# An antibody Fv against a small hydrophilic protein from Streptomyces

We begin with an antibody Fv that sits on a helical face of its target, a small hydrophilic protein from an unclassified Streptomyces.

The target sequence: MTMGDEAAQQRKESEQRLLKAEHEVLGRENDLKDALRGDDPEAITRFRERLGEARRGLRNARGALER

The starting design: VH: EVQLQQSGAELVKPGASVKLSCKASGYTFTSHTMHWVKQRPGQGLEWIGLILPGFDDAYYNEKFKTRATLTVDKSSSTAYMQLSSLTSEDSAVYYCARPPLLLTLRVFDVWGTGTTVTVSS VL: QIVLTQSPALMAASPGEKVTITCSVSSSVDTGTVHWYQQKSETSPKPWIYGTSNLASGVPIRFSGSGSGTSYSLTISSLEAEDAATYYCQQAELGSSTFGGGTKLEIK

Predicted structure:
Amino acid sequence: MTMGDEAAQQRKESEQRLLKAEHEVLGRENDLKDALRGDDPEAITRFRERLGEARRGLRNARGALER
Amino acid sequence: EVQLQQSGAELVKPGASVKLSCKASGYTFTSHTMHWVKQRPGQGLEWIGLILPGFDDAYYNEKFKTRATLTVDKSSSTAYMQLSSLTSEDSAVYYCARPPLLLTLRVFDVWGTGTTVTVSS
Amino acid sequence: QIVLTQSPALMAASPGEKVTITCSVSSSVDTGTVHWYQQKSETSPKPWIYGTSNLASGVPIRFSGSGSGTSYSLTISSLEAEDAATYYCQQAELGSSTFGGGTKLEIK
């Protein structure tokens, strides 16, 4: 593996982490929508917190690629 | 150069299904979401949904959720949209489009060539 | 759930005139999620303005965008014949996207 191949692989891995973080946000948004539809206060609270965590993770993944 | 090449025009009968393809080149297919957009003649743009390659997960505009299915083939860098139970309202140009990686902004920076679907009544 | 209302739907203006196209959003959104596209006949839409006010690559500086909350606009400071097109606003989140109905701009 050349130095160029290693850099390309690291870039690809960072891009995959970003996409995984986006997928996590989409999943938690869907979970929250389901909890709201079901009017389940404990689930609503839980998924609001998890959505906040997912959004912070997405912000971090984007920041890492921009640096 | 980044390109999204779409399949050719389709002429179909009401009640049938159609499967449209969108072949991506010039970028890492699995690192971007892929979106689908409908445009009826003389009318505006309507978002159908998105798919995340490799996650087997798609997210849809509720208007299309019961009839549209988004899939990908990672080995060929190709996205597909199947639309079932076609009516004349489905006669349109269908685009695939992708956003950039590194923006909080989700502008579609690359659009496909479009596929015209005509549903004969 | 988010509805975008563009006005006018159709307009005509003479070369050299200032043109403003508006996009009203049913609830307040972040300026970073509002975008504009230009589409000419028989072609795919092109990104034109992103994040309310940033010009896409190759867009002439006579174009500008502004807005916040529920009200956004695209302005052409001095219309040129090549600007005849349909302009769409878009509000885009990670997992959803909505377009305005479009504004068709014609040259008198």

Every structure and binding effect here is computed, not measured. Numbering runs sequentially along each chain and follows no antibody scheme.

The heavy chain makes most of the contacts. Its CDR-H1 hydrogen-bonds to target Glu15 and Gln16, and CDR-H2 covers target Leu19, Lys20, His23 and Leu26. In CDR-H3, heavy-chain Arg106 forms a salt bridge with target Glu22 but also lies near the positive charge of target Arg62. From CDR-L3, light-chain Leu94 rests against target Glu22, Val25 and Leu26.

Each mutant is built on the best design so far, which we call the reference, and is compared with it.

1. We start with heavy-chain Tyr59→Gly and Leu103→Glu. The tyrosine, in CDR-H2, rests on target Leu26, while the leucine, in CDR-H3, grazes target Arg62. Judged against the reference, the pair confers diminished predicted binding. Gly59 only brushes target Leu26 and Asn30, and Glu103 forms no salt bridge with target Arg62. Losing the ring may cost more than is gained from a new hydrogen bond between the light-chain Gly95 backbone and target Glu29.

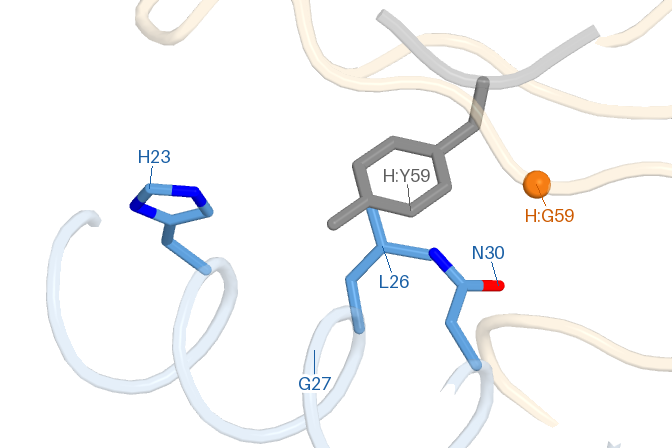
Heavy-chain Tyr59→Gly near target Leu26 and Asn30, with the old side chain gray, the new one orange and target residues blue. Throughout, dashed lines are the polar contacts of just the one model drawn; a bond that most other predictions lack is treated as absent in the text.

2. Next come heavy-chain Ser31→Thr, Leu50→Ile, Tyr59→Asn and Leu103→Arg. Ser31 hydrogen-bonds to target Glu15 and Gln16, Tyr59 rests on target Leu26, and the leucines graze target Leu26 and Arg62, respectively. With these replacements, the binder is predicted to hold the target far less firmly. No reliable pose emerges, so contacts cannot tell us why.

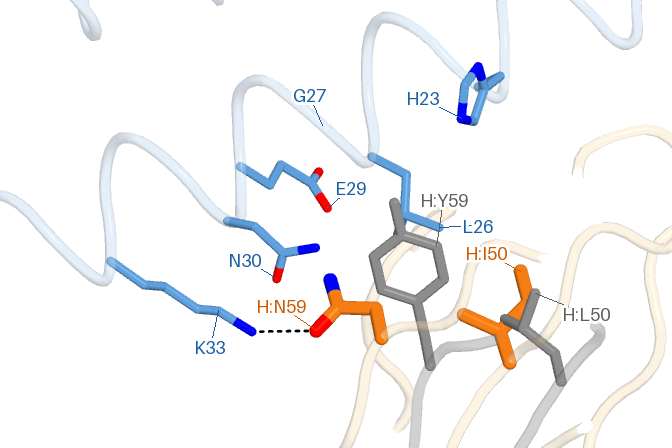
Heavy-chain Tyr59→Asn and Leu50→Ile near target Leu26, Glu29 and Asn30.

3. Heavy-chain Ser31→Thr now comes with Phe55→His. The serine bonds to target Glu15 and Gln16, and the phenylalanine lies across target Leu19, Lys20 and His23. Predicted affinity is diminished versus the reference. The pose shifts: Thr31 trades those hydrogen bonds for contact with target Leu18, His55 loses target Lys20, and heavy-chain Arg106 loses its salt bridge. New contacts elsewhere apparently fail to compensate.

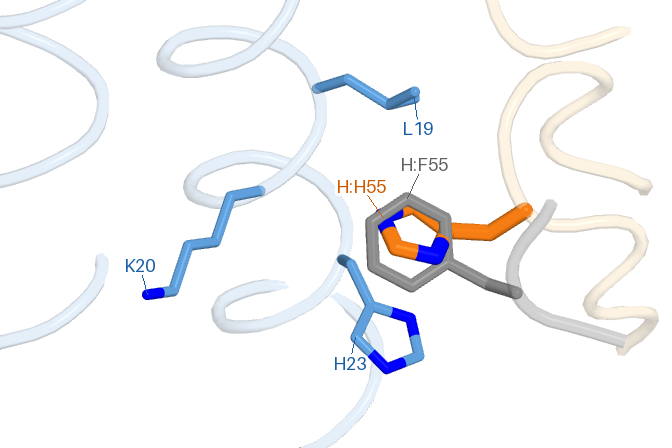
Heavy-chain Phe55→His beside target Leu19, Lys20 and His23.

4. Here is a single replacement in CDR-H2, heavy-chain Asp57→Tyr. The aspartate touches target His23 and hydrogen-bonds to it. Judged against the reference, the tyrosine confers improved predicted binding, and we carry it forward. Its ring lies on target His23 and Leu26, and it hydrogen-bonds to target Asn30. Nearby, heavy-chain Tyr59 gains hydrogen bonds to target Glu29 and Lys33. A long aromatic side chain with a polar tip probably suits this patch, where a leucine is surrounded by polar groups.

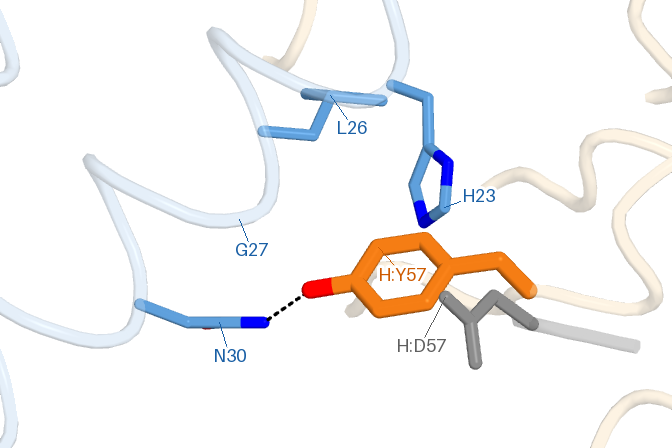
Heavy-chain Asp57→Tyr beside target His23, Leu26 and Asn30.

5. Now take heavy-chain Ser31→Asn, Leu52→Trp and Tyr59→Ser, with light-chain Leu94→Gly. Ser31 by now only skims the target, Leu52 touches target His23 and Leu26, Tyr59 bonds to target Glu29 and Lys33, and Leu94 covers target Glu22, Val25 and Leu26. With this set, the modelled binder holds the target far less firmly. In a shifted pose, Trp52 makes broad contact and Asn31 meets target Leu19, but Ser59 and Gly94 hardly reach the surface. Shortening those two side chains is the likely cost.

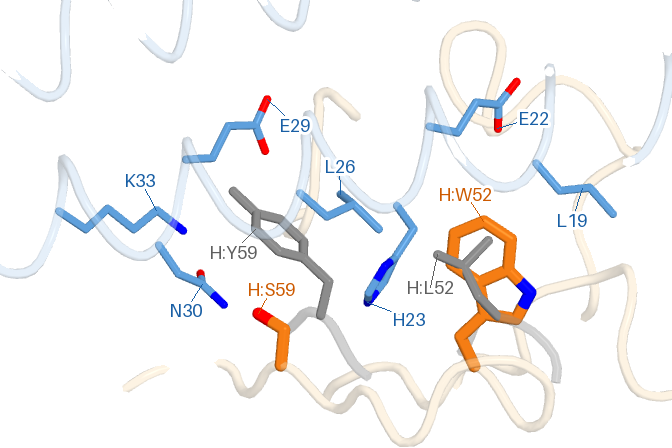
Heavy-chain Leu52→Trp and Tyr59→Ser along target Leu19, His23, Leu26 and Glu29.

6. This mutant pairs heavy-chain Leu103→Ala with light-chain Leu94→Phe. The first leucine has no lasting contact, while the second covers target Glu22, Val25 and Leu26. Computed affinity is greatly diminished versus the reference. Yet Phe94 keeps the same partners and Ala103 gains target Glu22, so the contacts do not explain the drop. Perhaps the rigid ring fits less well than leucine.

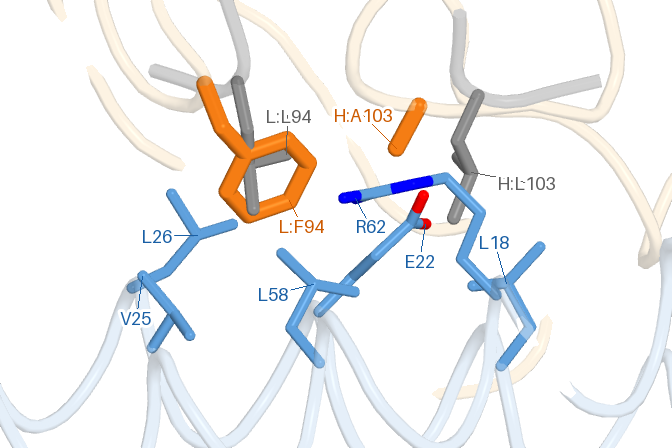
Light-chain Leu94→Phe and heavy-chain Leu103→Ala near target Glu22, Val25 and Leu26.

7. Consider heavy-chain Leu50→Met and Arg106→Glu. In the reference, the leucine rests on target Leu26 and the arginine sits near target Arg62. Against that design, the pair confers much weaker predicted binding, and no dependable pose is found. Reversing the charge might relieve repulsion from target Arg62, but it could also set an acid against target Glu22. We cannot separate that from the methionine's effect.

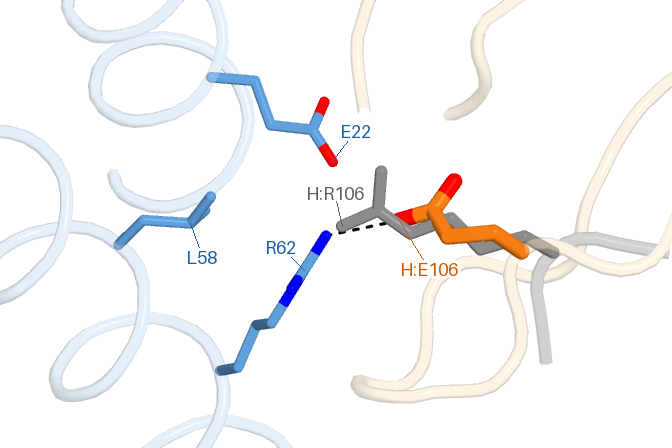
Heavy-chain Arg106→Glu near target Glu22, Leu58 and Arg62.

8. We turn to heavy-chain Leu52→Met, Tyr59→Asn, Leu103→Phe and Thr104→Gly. Leu52 touches target His23 and Leu26, and Tyr59 engages target Leu26, Glu29, Asn30 and Lys33. Leu103 has no stable partner, and Thr104 grazes target Glu66. With these replacements, the binder is expected to hold the target less firmly. Met52 reaches target Leu19, Glu22 and His23, but the other new residues make no lasting contact, and heavy-chain Glu62 loses its salt bridge to target Lys33. Losing the tyrosine's network plausibly matters most.

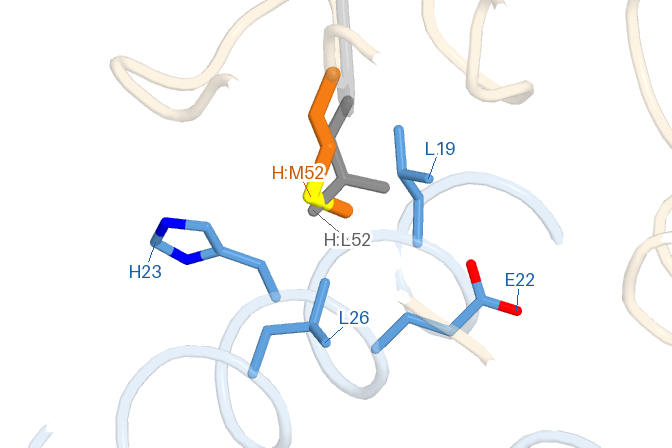
Heavy-chain Leu52→Met beside target Leu19, Glu22, His23 and Leu26.

9. Both replacements here lie in CDR-H3: heavy-chain Leu103→Gly and Arg106→Lys. The leucine has no stable partner, and the arginine lies near target Arg62. Predicted affinity is improved over the reference, and both are kept. The Gly103 backbone hydrogen-bonds to target Arg62, while Lys106 forms a salt bridge with target Glu22 without the like-charge contact. Glycine may free the loop, and lysine may place its compact charge better, but their contributions are not isolated.

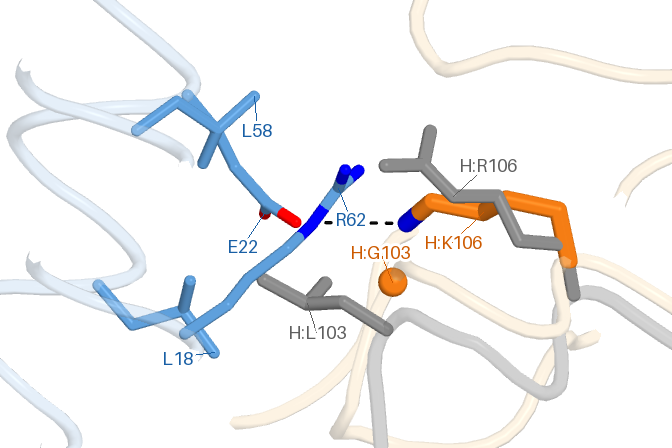
Heavy-chain Leu103→Gly and Arg106→Lys near target Glu22 and Arg62.

10. Heavy-chain Tyr57→Asn changes the residue that covers target His23 and Leu26 and bonds to target Asn30. With asparagine, the binder is predicted to hold the target far less firmly. Asn57 keeps only target His23. Its neighbours suffer too, as heavy-chain Leu50 loses target Leu26 and heavy-chain Tyr59 loses target Glu29. This suggests that the ring both contacts the helix and helps seat the residues around it.

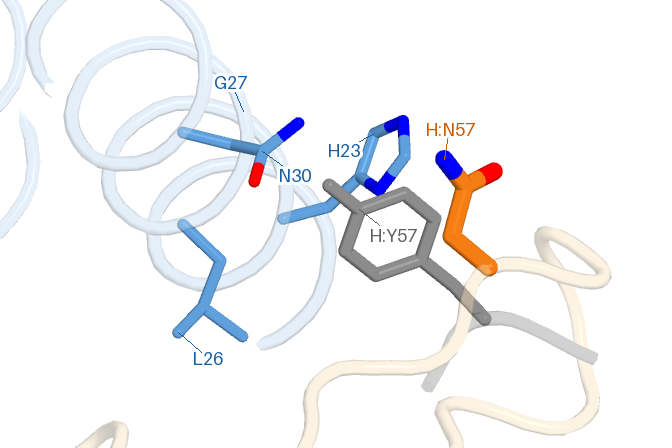
Heavy-chain Tyr57→Asn beside target His23, Leu26 and Asn30.

11. Next we have heavy-chain Tyr57→Asp, Leu102→Ile, Thr104→Ile and Lys106→Arg. Tyr57 spans target His23, Leu26 and Asn30, and Leu102 skims target Leu18 and Leu65. Thr104 touches target Arg62 and bonds to target Glu66, while Lys106 pairs with target Glu22. Judged against the reference, the set confers sharply diminished predicted binding. Asp57 reaches only target His23, the isoleucines make glancing contact, and heavy-chain Tyr59 loses its hydrogen bonds. Arg106 keeps the salt bridge but again approaches target Arg62. Given the previous mutant, removing Tyr57 probably accounts for much of the loss.

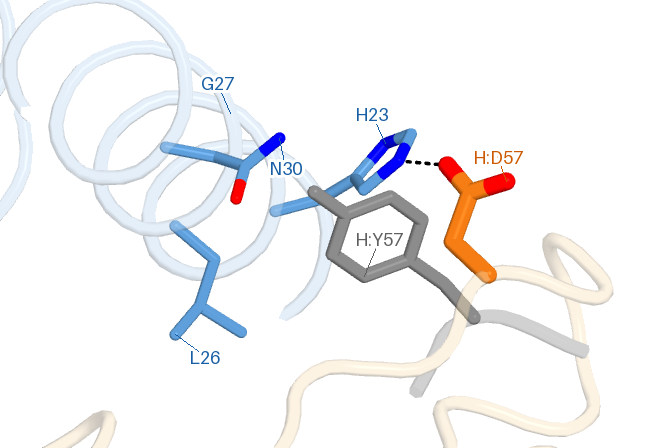
Heavy-chain Tyr57→Asp beside target His23, Leu26 and Asn30.

12. This mutant carries heavy-chain His32→Asn, Leu52→Phe, Phe55→Trp and Pro100→Thr. Leu52 now touches only target His23, Phe55 covers target Leu19, Lys20 and His23, and the other two lack steady partners. With these replacements, the modelled binder holds the target more firmly and becomes the reference. Phe52 spreads over target Leu19, Glu22, His23 and Leu26, and Trp55 keeps the old ring's partners. Asn32 grazes target Leu19, Thr100 still has no lasting contact, and heavy-chain Gly103 loses its backbone hydrogen bond. Broader aromatic packing is a plausible reason for the gain, though no replacement is tested alone.

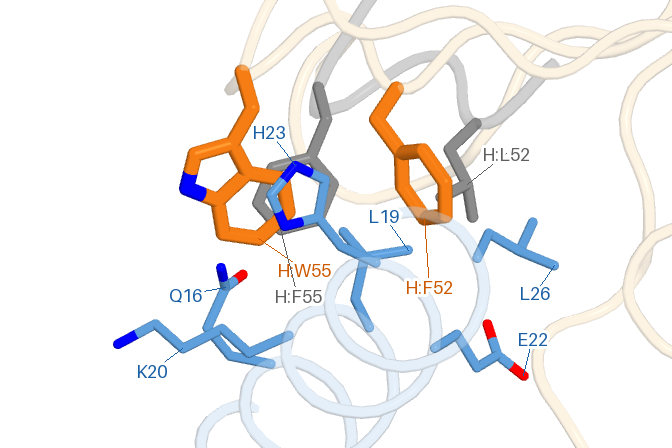
Heavy-chain Leu52→Phe and Phe55→Trp near target Leu19, Lys20, Glu22, His23 and Leu26.

13. Now come heavy-chain Phe52→His and Ala58→Thr. The phenylalanine covers target Leu19, Glu22, His23 and Leu26, and the alanine brushes target Asn30. Computed affinity falls far below that of the reference. His52 retains only target Leu19 and His23, and Thr58 finds no stable partner. A smaller, more polar ring is probably a poor match for this leucine-lined surface.

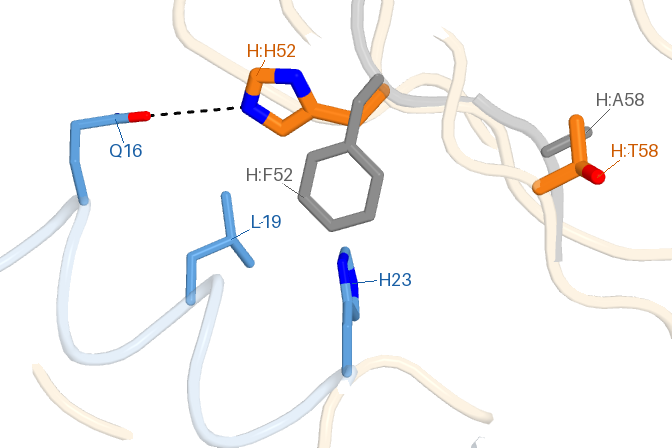
Heavy-chain Phe52→His and Ala58→Thr near target Gln16, Leu19 and His23, with the old binder laid onto the new pose.

14. Heavy-chain Tyr59→Lys comes alone. The tyrosine lies against target Leu26 and Asn30 and hydrogen-bonds to target Glu29 and Lys33. Judged against the reference, lysine confers greatly diminished predicted binding. There is no trustworthy pose, so we can only reason from chemistry. Lysine might pair with target Glu29, but it could repel target Lys33, and it lacks both the flat ring and a hydroxyl that can donate and accept hydrogen bonds.

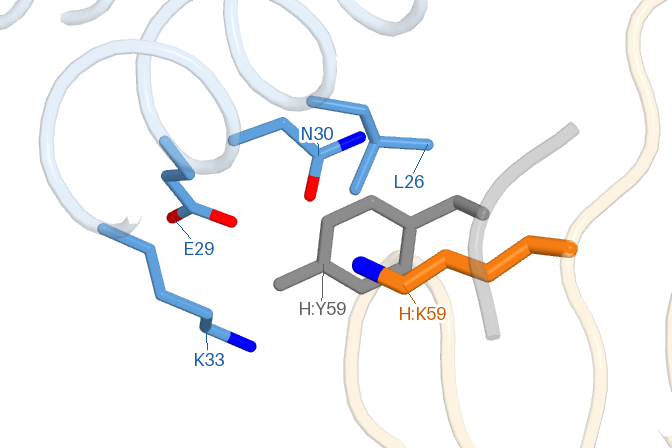
Heavy-chain Tyr59→Lys near target Leu26, Glu29, Asn30 and Lys33.

15. Here heavy-chain Ser31→His, Leu50→Arg and Phe52→Tyr join light-chain Leu94→Ser. Ser31 grazes target Leu19, while the other three converge on target Leu26. With this combination, the binder is expected to hold the target far less firmly. Its placement is too uncertain to read contacts from. Adding charge and polar groups around a hydrophobic side chain is a possible cause.

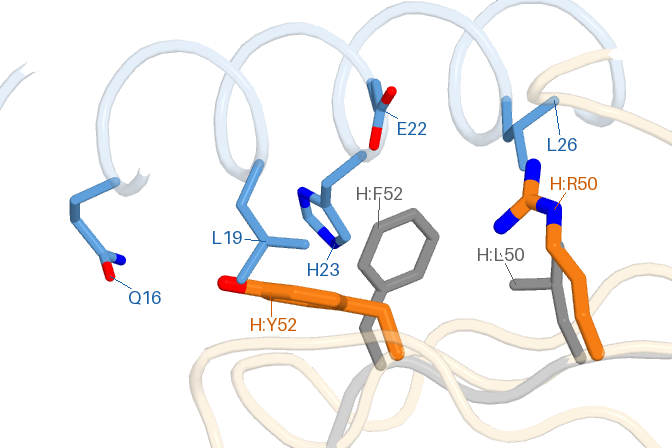
Heavy-chain Phe52→Tyr and Leu50→Arg near target Glu22, His23 and Leu26, with the mutant laid onto the reference pose.

16. We take heavy-chain Tyr59→Leu and Gly103→Trp with light-chain Leu94→Glu and Gly95→Met. Tyr59 bonds to target Glu29 and Lys33, Leu94 covers target Glu22, Val25 and Leu26, and both glycines only skim the surface. Predicted affinity is greatly diminished versus the reference, and the pose is unresolved. Lost hydrogen bonds, an acid beside target Glu22 and added bulk at the glycines could each contribute.

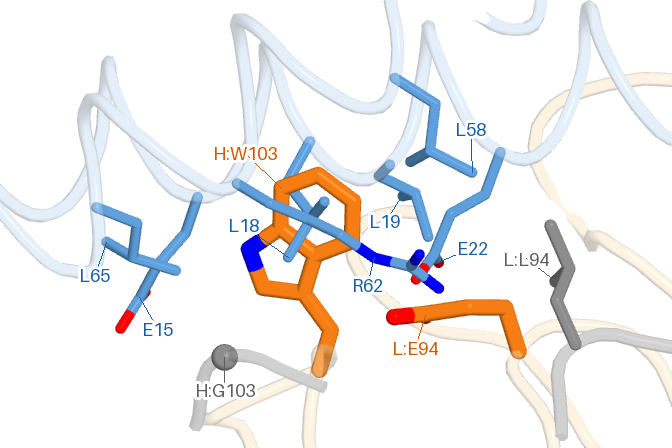
Light-chain Leu94→Glu and heavy-chain Gly103→Trp near target Leu18, Glu22 and Arg62, with the mutant laid onto the reference pose.

The best design overall is mutant 12, which is predicted to bind far better than the start and has a confidently modelled interface. It carries heavy-chain His32→Asn, Leu52→Phe, Phe55→Trp, Asp57→Tyr, Pro100→Thr, Leu103→Gly and Arg106→Lys, with the light chain unchanged.

Its sequence: VH: EVQLQQSGAELVKPGASVKLSCKASGYTFTSNTMHWVKQRPGQGLEWIGLIFPGWDYAYYNEKFKTRATLTVDKSSSTAYMQLSSLTSEDSAVYYCARPTLLGTLKVFDVWGTGTTVTVSS VL: QIVLTQSPALMAASPGEKVTITCSVSSSVDTGTVHWYQQKSETSPKPWIYGTSNLASGVPIRFSGSGSGTSYSLTISSLEAEDAATYYCQQAELGSSTFGGGTKLEIK

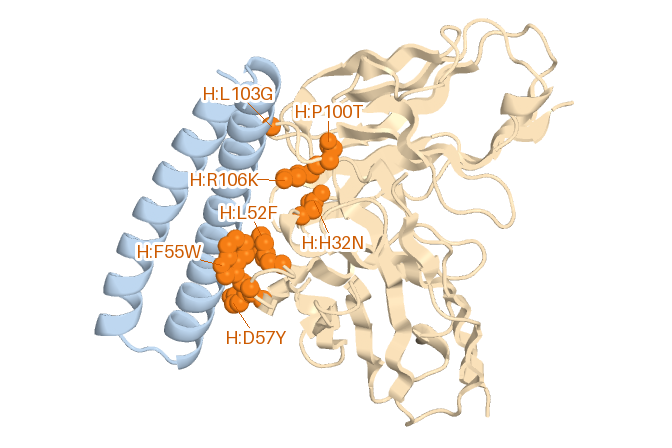
The whole final complex, with the target pale blue, the binder pale orange and the side chains that differ from the start as orange spheres.

So what does this target want? The predictions favor an aromatic CDR-H2 laid along the target helix from Leu19 to Lys33. The clearest evidence, from single replacements, supports tyrosines at heavy-chain positions 57 and 59, whose rings cover the helix while they hydrogen-bond to target Glu29, Asn30 and Lys33. Heavy-chain Phe52 and Trp55 extend that cover toward target Leu19, though their support comes from combined replacements.

Around target Leu26, the predictions favor keeping heavy-chain Leu50 and light-chain Leu94. In CDR-H3, they favor heavy-chain Gly103 together with Lys106, which pairs with target Glu22 while staying clear of target Arg62. They argue against replacing either tyrosine with a small or charged residue and, less directly, against putting histidine in place of the CDR-H2 aromatics, making the leucines around target Leu26 polar, or pointing an acid toward target Glu22.